# Mutating a minibinder against the ribonuclease P protein component

The target is the ribonuclease P protein component from Chloroflexota. Every structure and binding verdict here comes from computation, not experiment.

Target sequence: MNGSAIGVGKAERLKKSSDFRVVLQKGRFWADDLMGIRARPNAQGITRIGLITSKKIGKAVVRNRVKRLLREASKPLPIAPGWDIVIIARQAAAEAPYREIEACLRKLLKRANLLGEDG

Starting design: QSKIPLLFNPEKLKEITADELIEILEEAIALVRNGEITDKEADKILGKLFKAFSYAQDRGITEAEQKKIEKLFMELISAQ

Predicted structure:
């Protein structure tokens, strides 16, 4: 049986609250108009991405839309392996078109030197 | 003397120093904690602070400045 952990995608979801807290306390921070990212190296060898939206961003359906757009924007990006990354979206991200979210995320990852050879 | 207005002048936004950014972050945290601005106003200020930080990073800031600014951003975000 093939191992399901073999990297079909470039990144997995960051799930444990303790892992989120480590990134939020010890990761380096970059920010631009719609969001910030906090990132630190991990020992897993694959990149894990967590998404944080404030309860003040709106109702659950709005927060889920922002999370979905960020997941879609991150999928095609050649993100460097071995990082835990937390994306922190502003309230304004709920109103932003997909292309603005994509551009903001790409710019931040590039500034953080987290994009690989194709980025 | 409030430095928040610097955030809303596009030319000055690009020139905000790390020390000024720290002062503005501390002022914004106080305004949020005291209930002196609305959630929408706080989010607008946060966006301008994000942009000011981006410009400051591009000009070069020290590791000590970076760590202090990171801490203040997390305080501001959590205060909302």
């Amino acid at each position: 049986m093939n191992g399901s952990a073999i990297g079909v995608g470039k990144a997995e979801r960051l799930k444990k609250s303790s892992d989120f807290r480590v990134v939020l306390q010890k990761g380096r921070f970059w920010a631009d108009d719609l969001m910030g990212i906090r990132a630190r190296p991990n020992a897993q060898g694959i990149t894990r991405i967590g998404l944080i939206t404030s309860k003040k961003i709106g109702k659950a359906v709005v927060r889920n839309r922002v999370k979905r757009l960020l997941r879609e924007a991150s999928k095609p990006l050649p993100i460097a392996p071995g990082w835990d990354i937390v994306i922190i979206a502003r309230q304004a991200a709920a109103e932003a078109p997909y292309r603005e979210i994509e551009a903001c995320l790409r710019k931040l990852l590039k500034r953080a030197n987290l994009l690989g050879e194709d980025g | 003397q409030s430095k928040i207005p610097l955030l809303f002048n596009p030319e000055k936004l690009k020139e905000i120093t790390a020390d000024e950014l720290i002062e503005i972050l501390e002022e914004a945290i106080a305004l949020v904690r005291n209930g002196e601005i609305t959630d929408k106003e706080a989010d607008k200020i946060l966006g301008k602070l994000f942009k000011a930080f981006s410009y400051a990073q591009d000009r070069g800031i020290t590791e000590a400045e970076q760590k202090k600014i990171e801490k203040l951003f997390m305080e501001l975000i959590s205060a909302q």

This 80-residue minibinder sits on the target mainly through helices 4 and 5. Its hydrophobic side chains cover strand residues F29, M35 and I88, while its acids pair with the target's R38, K56, R90 and R111. Below, mutated residues are always the binder's, and their contact partners the target's.

## Mutant 1

D58→N removes a salt bridge to R111 from helix 4. E70→I, on helix 5, replaces a glutamate that bridges to R38, lies against R28 and F29, and hydrogen-bonds to the F29 backbone. The mutant is predicted to bind far more weakly than the start, with no reliable placement. Losing two charge pairs is a plausible cause.

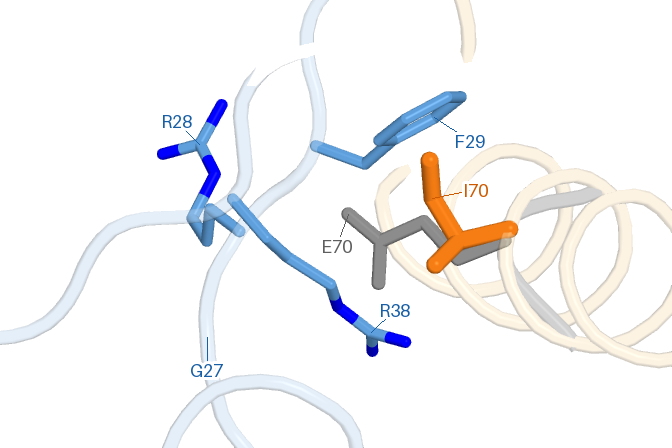
E70→I overlaid on the earlier pose near R28, F29 and R38, with the old side chain gray, the new one orange and the target blue. Each close-up shows one of several predicted models, with close polar atoms joined by dashes; the text follows the consensus of the predictions, so the two can differ.

## Mutant 2

L46→S shortens a helix 4 residue resting on R90, and M74→L reshapes a helix 5 contact with F29, R38 and I88. The pair is much inferior by the score, and its pose is uncertain. Serine offers little packing surface, and branched leucine may not fit where flexible methionine does.

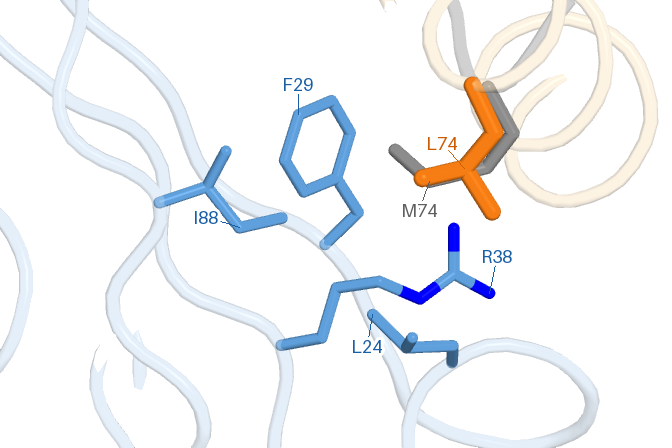
M74→L beside the target's L24, F29, R38 and I88.

## Mutant 3

D43→E lengthens a helix 4 aspartate that salt-bridges to R90 and hydrogen-bonds to the Q91 and A92 backbone. I77→V trims helix 5's contact with I88. We expect a far weaker binder, with no settled pose. Backbone hydrogen bonds demand precise geometry, so an extra methylene could matter.

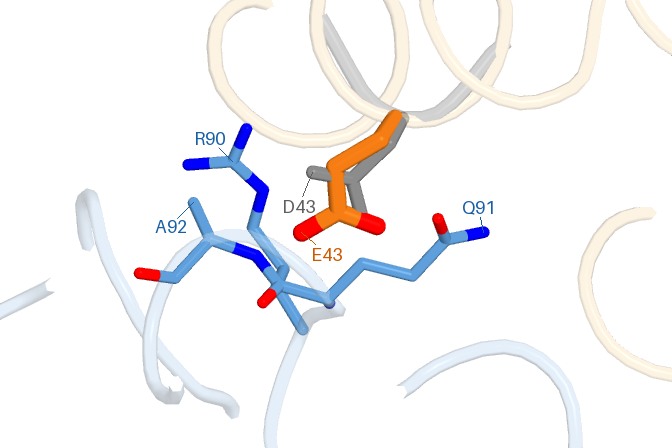
D43→E on the earlier pose, with R90, Q91 and A92.

## Mutant 4

D39→Q neutralizes helix 4's partner for K56, while E70→D shortens the acid reaching R38. Predicted binding is much weaker, and the docking is unreliable. Both salt bridges may suffer, one from lost charge and one from lost reach.

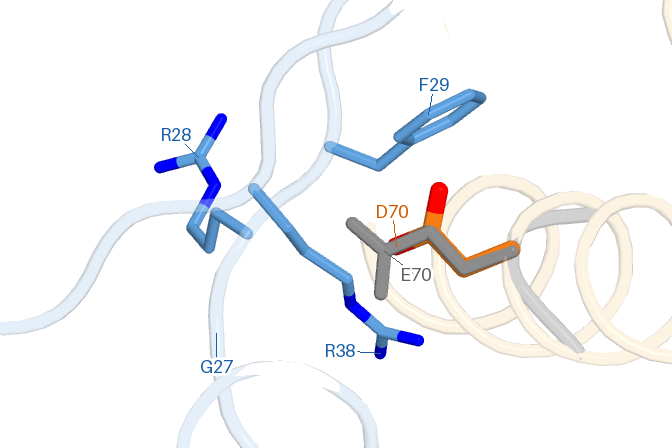
E70→D on the earlier pose, near R28, F29 and R38.

## Mutant 5

L46→F enlarges the side chain against R90, and F53→L, also on helix 4, removes a ring touching F29. By the score this is far inferior, with no dependable pose. Both stay hydrophobic, suggesting that shape matters too.

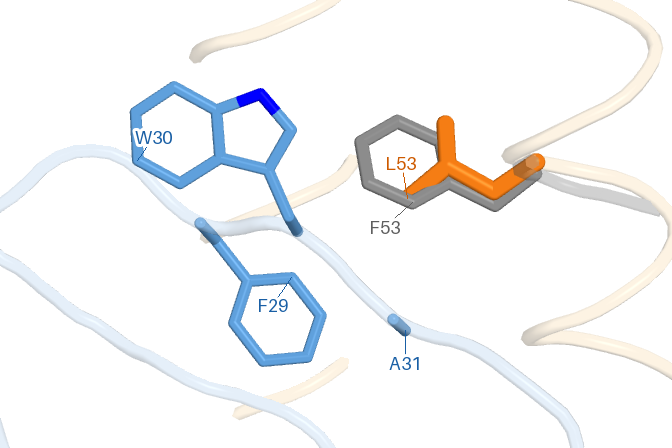
F53→L on the earlier pose, facing F29, W30 and A31.

## Mutant 6

D19→E and I24→M change helix 3 residues with no steady target contact. The mutant is predicted to bind more tightly and becomes the running best. Neither new residue engages the target, though the binder's F50 now touches the target's G36. The contacts leave the gain largely unexplained.

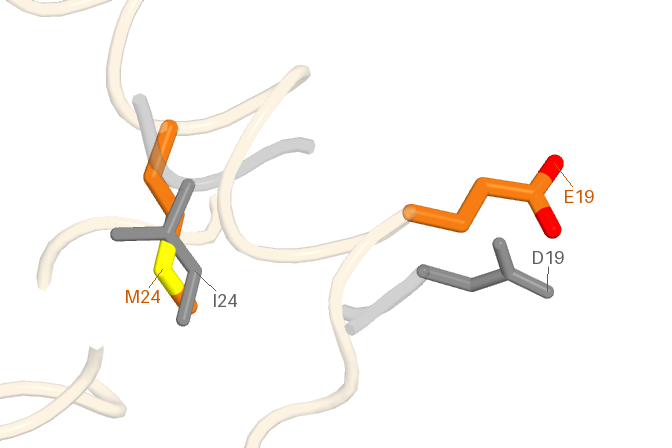
D19→E and I24→M, with no target residue close enough to draw.

## Mutant 7

G47→R adds bulk where helix 4 grazes D33 and R90. Q80→K changes the terminal residue, which makes a backbone hydrogen bond with K56. A much weaker binder than the running best is expected, without a clear pose. Both add positive charge near basic target residues, which may repel it.

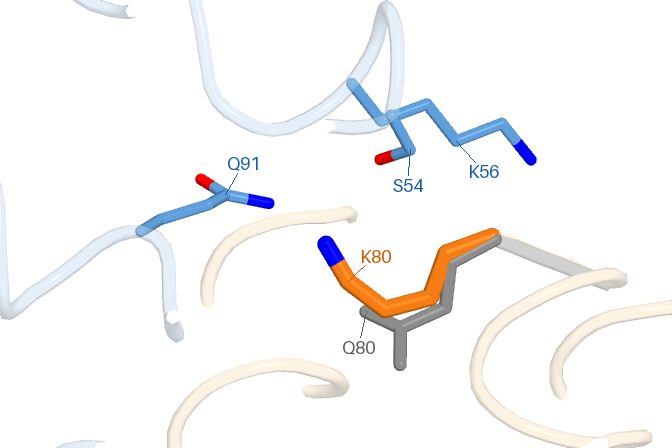
Q80→K on the earlier pose, near the target's S54, K56 and Q91.

## Mutant 8

D39→Y replaces an aspartate that now only brushes K56 and Q91, and I77→Q makes the I88 contact polar. The result is far inferior by the score and cannot be placed reliably. An amide probably suits I88 poorly, and tyrosine gives up the charge near K56.

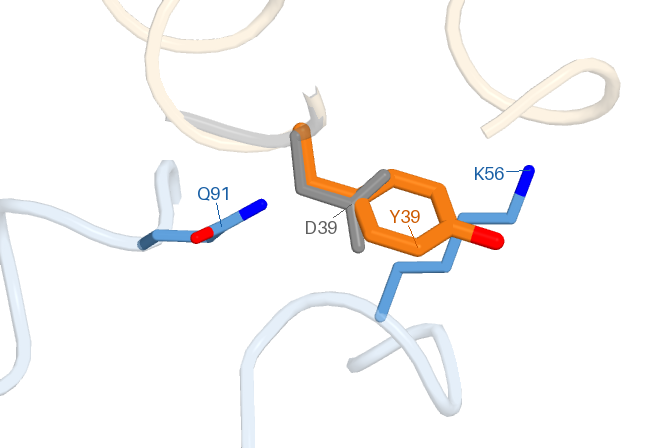
D39→Y on the earlier pose, beside K56 and Q91.

## Mutant 9

D43→G deletes the side chain holding R90, Q91 and A92. E63→Q neutralizes a helix 5 acid that bridges to R28 in the running best. The mutant is predicted to bind much more weakly, its position unresolved. Two salt bridges are forfeited, and glycine may also loosen the helix.

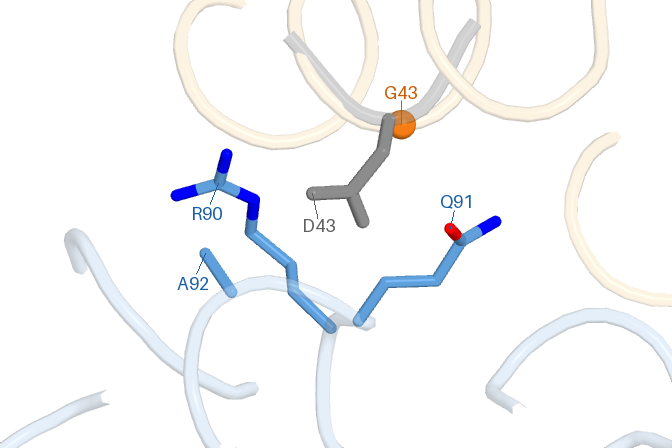
D43→G on the earlier pose, opposite R90, Q91 and A92.

## Mutant 10

Q57→Y replaces a helix 4 glutamine hydrogen-bonded to R111 and the F29 backbone. M74→K changes a methionine nestled among the target's L24, F29, R38 and I88. This should be a far weaker binder, and no trustworthy pose is computed. Lysine seems ill-suited to a greasy patch bordered by arginine, though tyrosine may contribute.

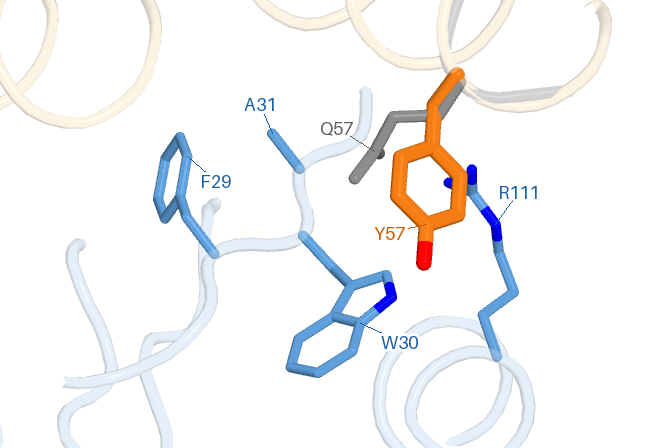
Q57→Y on the earlier pose, near F29, W30 and R111.

## Mutant 11

G47→P puts proline close to D33 and R90, and E63→D shortens the partner of R28. The score rates this much inferior, with the placement in doubt. Proline lacks a backbone NH and could distort helix 4.

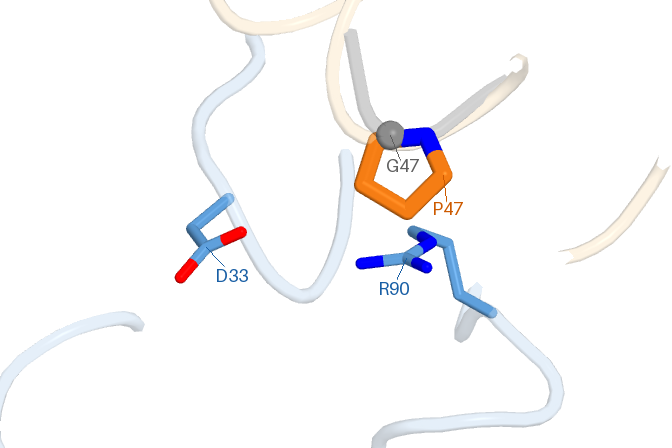
G47→P on the earlier pose, beside D33 and R90.

## Mutant 12

D43→S shrinks the residue gripping the R90–A92 segment, while D58→E extends the acid paired with R111. Binding is predicted to be far weaker, with no convincing pose. Like glutamate and glycine, serine probably cannot reproduce aspartate's combination of charge and reach, although none is tested alone.

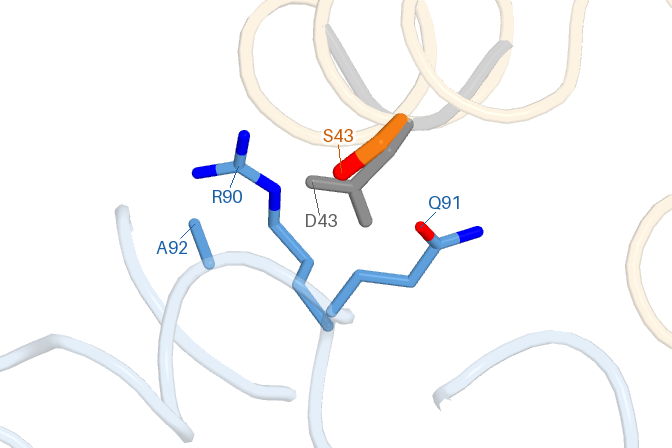
D43→S on the earlier pose, with R90, Q91 and A92.

## Mutant 13

D39→E lengthens the acid skimming K56 and Q91, and E63→N removes the charge facing R28. The mutant is expected to be a much weaker binder, its docking uncertain. Asparagine cannot keep the R28 salt bridge, which may be part of the cost.

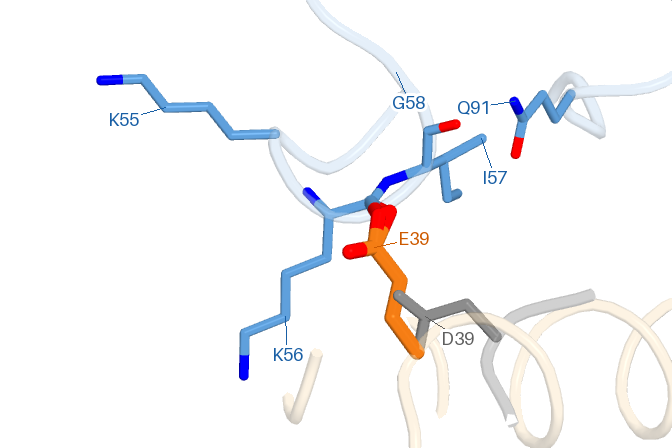
D39→E near K55, K56 and Q91.

## Mutant 14

E70→Q neutralizes a glutamate now bridging both R28 and R38. M74→Y puts a ring into the patch around F29 and I88. The combination is far inferior by the score and lacks a credible pose. Lost charge pairing, crowding or both could be responsible.

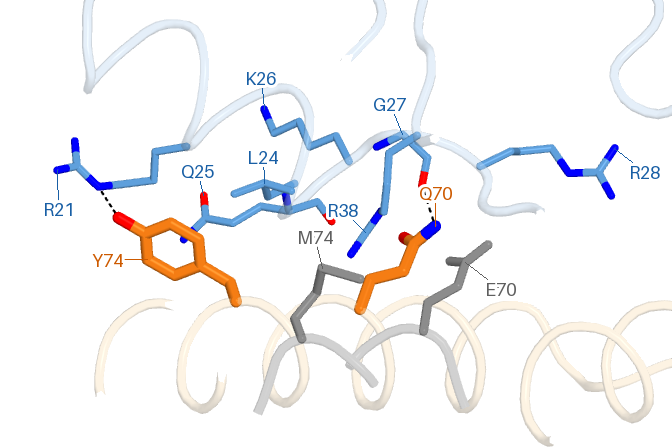
E70→Q and M74→Y near the target's L24, R28 and R38.

## Mutant 15

Q57→E charges the residue hydrogen-bonded to R111 and the F29 backbone. Q66→Y replaces a helix 5 glutamine that lies against R28 and also bonds to that backbone. Tighter binding is predicted, making this the running best.

E57 trades its hydrogen bonds for a salt bridge to R111. Y66 keeps the backbone bond and packs against both R28 and F29, while E70 gives up its R28 contacts and its own bond to F29. A broad ring plausibly suits this arginine and phenylalanine surface, but either mutation could supply the gain.

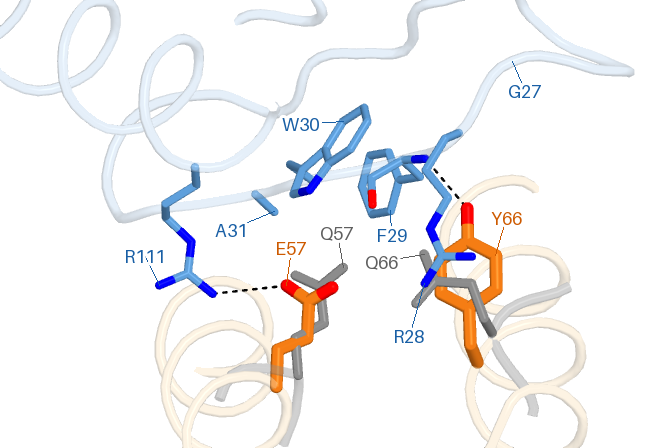
Q66→Y and Q57→E with R28, F29 and R111.

## Mutant 16

E57→L and E70→L put leucines in place of the acids paired with R111 and R38. The mutant is predicted to bind far more weakly and has no well-defined pose. Every substitution tried at 70 loses glutamate's charge or length, suggesting that R38 needs both, though each comes with a second mutation.

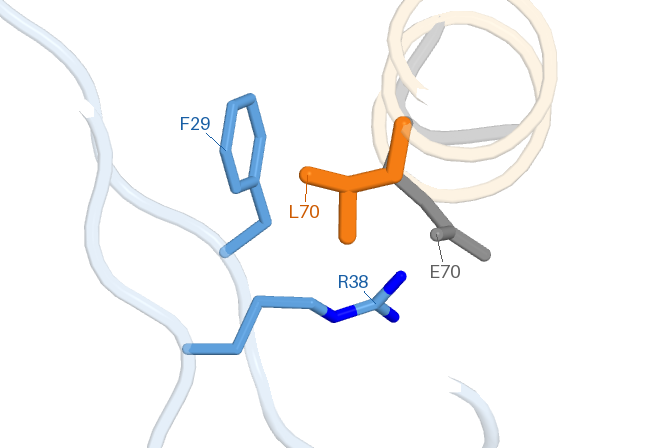
E70→L on the earlier pose, beside F29 and R38.

## Mutant 17

K44→E reverses a helix 4 charge at the fringe of R90, and E57→Q restores glutamine at the cost of a salt bridge to R111. The mutant is superior by the score and takes over as the running best.

E44 still only grazes R90, and Q57 lightly touches F29, W30 and R111. Replacing a positive charge with a negative one near R90 may help at a distance, but no new contact at either position explains the gain. The E57 bridge appears dispensable here.

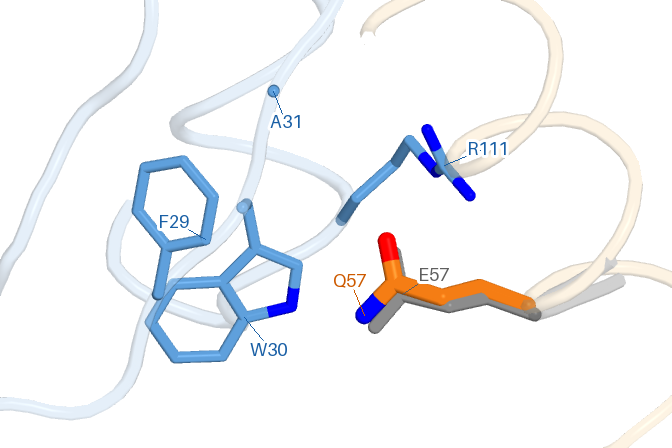
E57→Q near F29, W30 and R111.

## Mutant 18

D39→N neutralizes an aspartate that again bridges to K56, and I77→F enlarges the residue against I88. A weaker binder is expected. N39 and F77 still touch their partners, but the salt bridge disappears, as does the backbone hydrogen bond between the binder's S54 and R111. Those losses probably outweigh anything the ring adds.

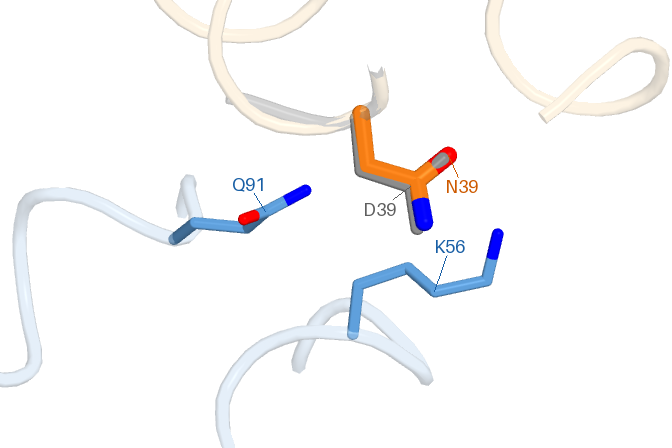
D39→N beside K56 and Q91.

## Mutant 19

D39→N again removes the charge facing K56, this time with S54→E, which replaces a helix 4 serine hydrogen-bonded to R111. The mutant is predicted to bind much more weakly, with no secure pose. Since N39 still allows a pose in mutant 18, suspicion falls on E54, which may be too bulky or too near the target's D32.

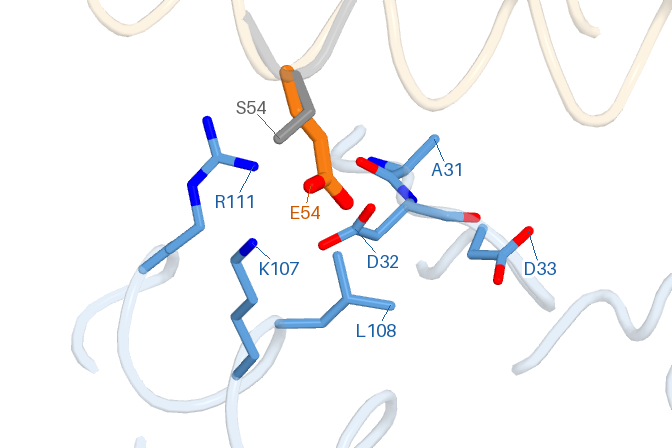
S54→E on the earlier pose, near D32, K107 and R111.

## What the target wants

The best design is mutant 17, carrying D19→E, I24→M, K44→E and Q66→Y. It is predicted to bind far more tightly than the start, with a confidently modelled interface.

Final design: QSKIPLLFNPEKLKEITAEELIEMLEEAIALVRNGEITDKEADEILGKLFKAFSYAQDRGITEAEYKKIEKLFMELISAQ

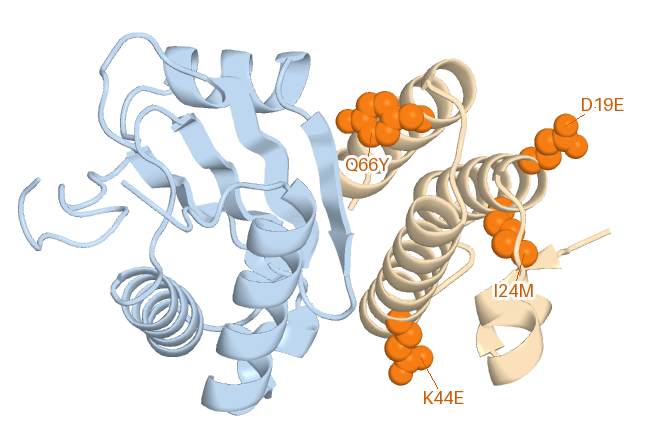
The final complex, with the target pale blue, the binder pale orange and changed side chains as orange spheres.

The predictions favor a hydrophobic center on helices 4 and 5. The binder's F53 and F73 meet the target's F29, F50 covers A31, M35 and G36, and L46 rests on R90. Flexible M74 and aliphatic I77 pack against I88, while tyrosine at 66 spans R28 and F29.

Around this center, they favor acids of matched length: aspartates at 39, 43 and 58 for the target's K56, R90 and R111, and glutamates at 63 and 70 for its R28 and R38. Small residues suit positions 47 and 54, with serine at 54 hydrogen-bonding to R111. Position 57 accepts glutamine or glutamate.

The modelling argues against neutralizing or resizing those five acids, making the center polar, adding positive charge near basic target residues, or putting proline in helix 4. Because mutations come in pairs, these individual preferences remain inferences.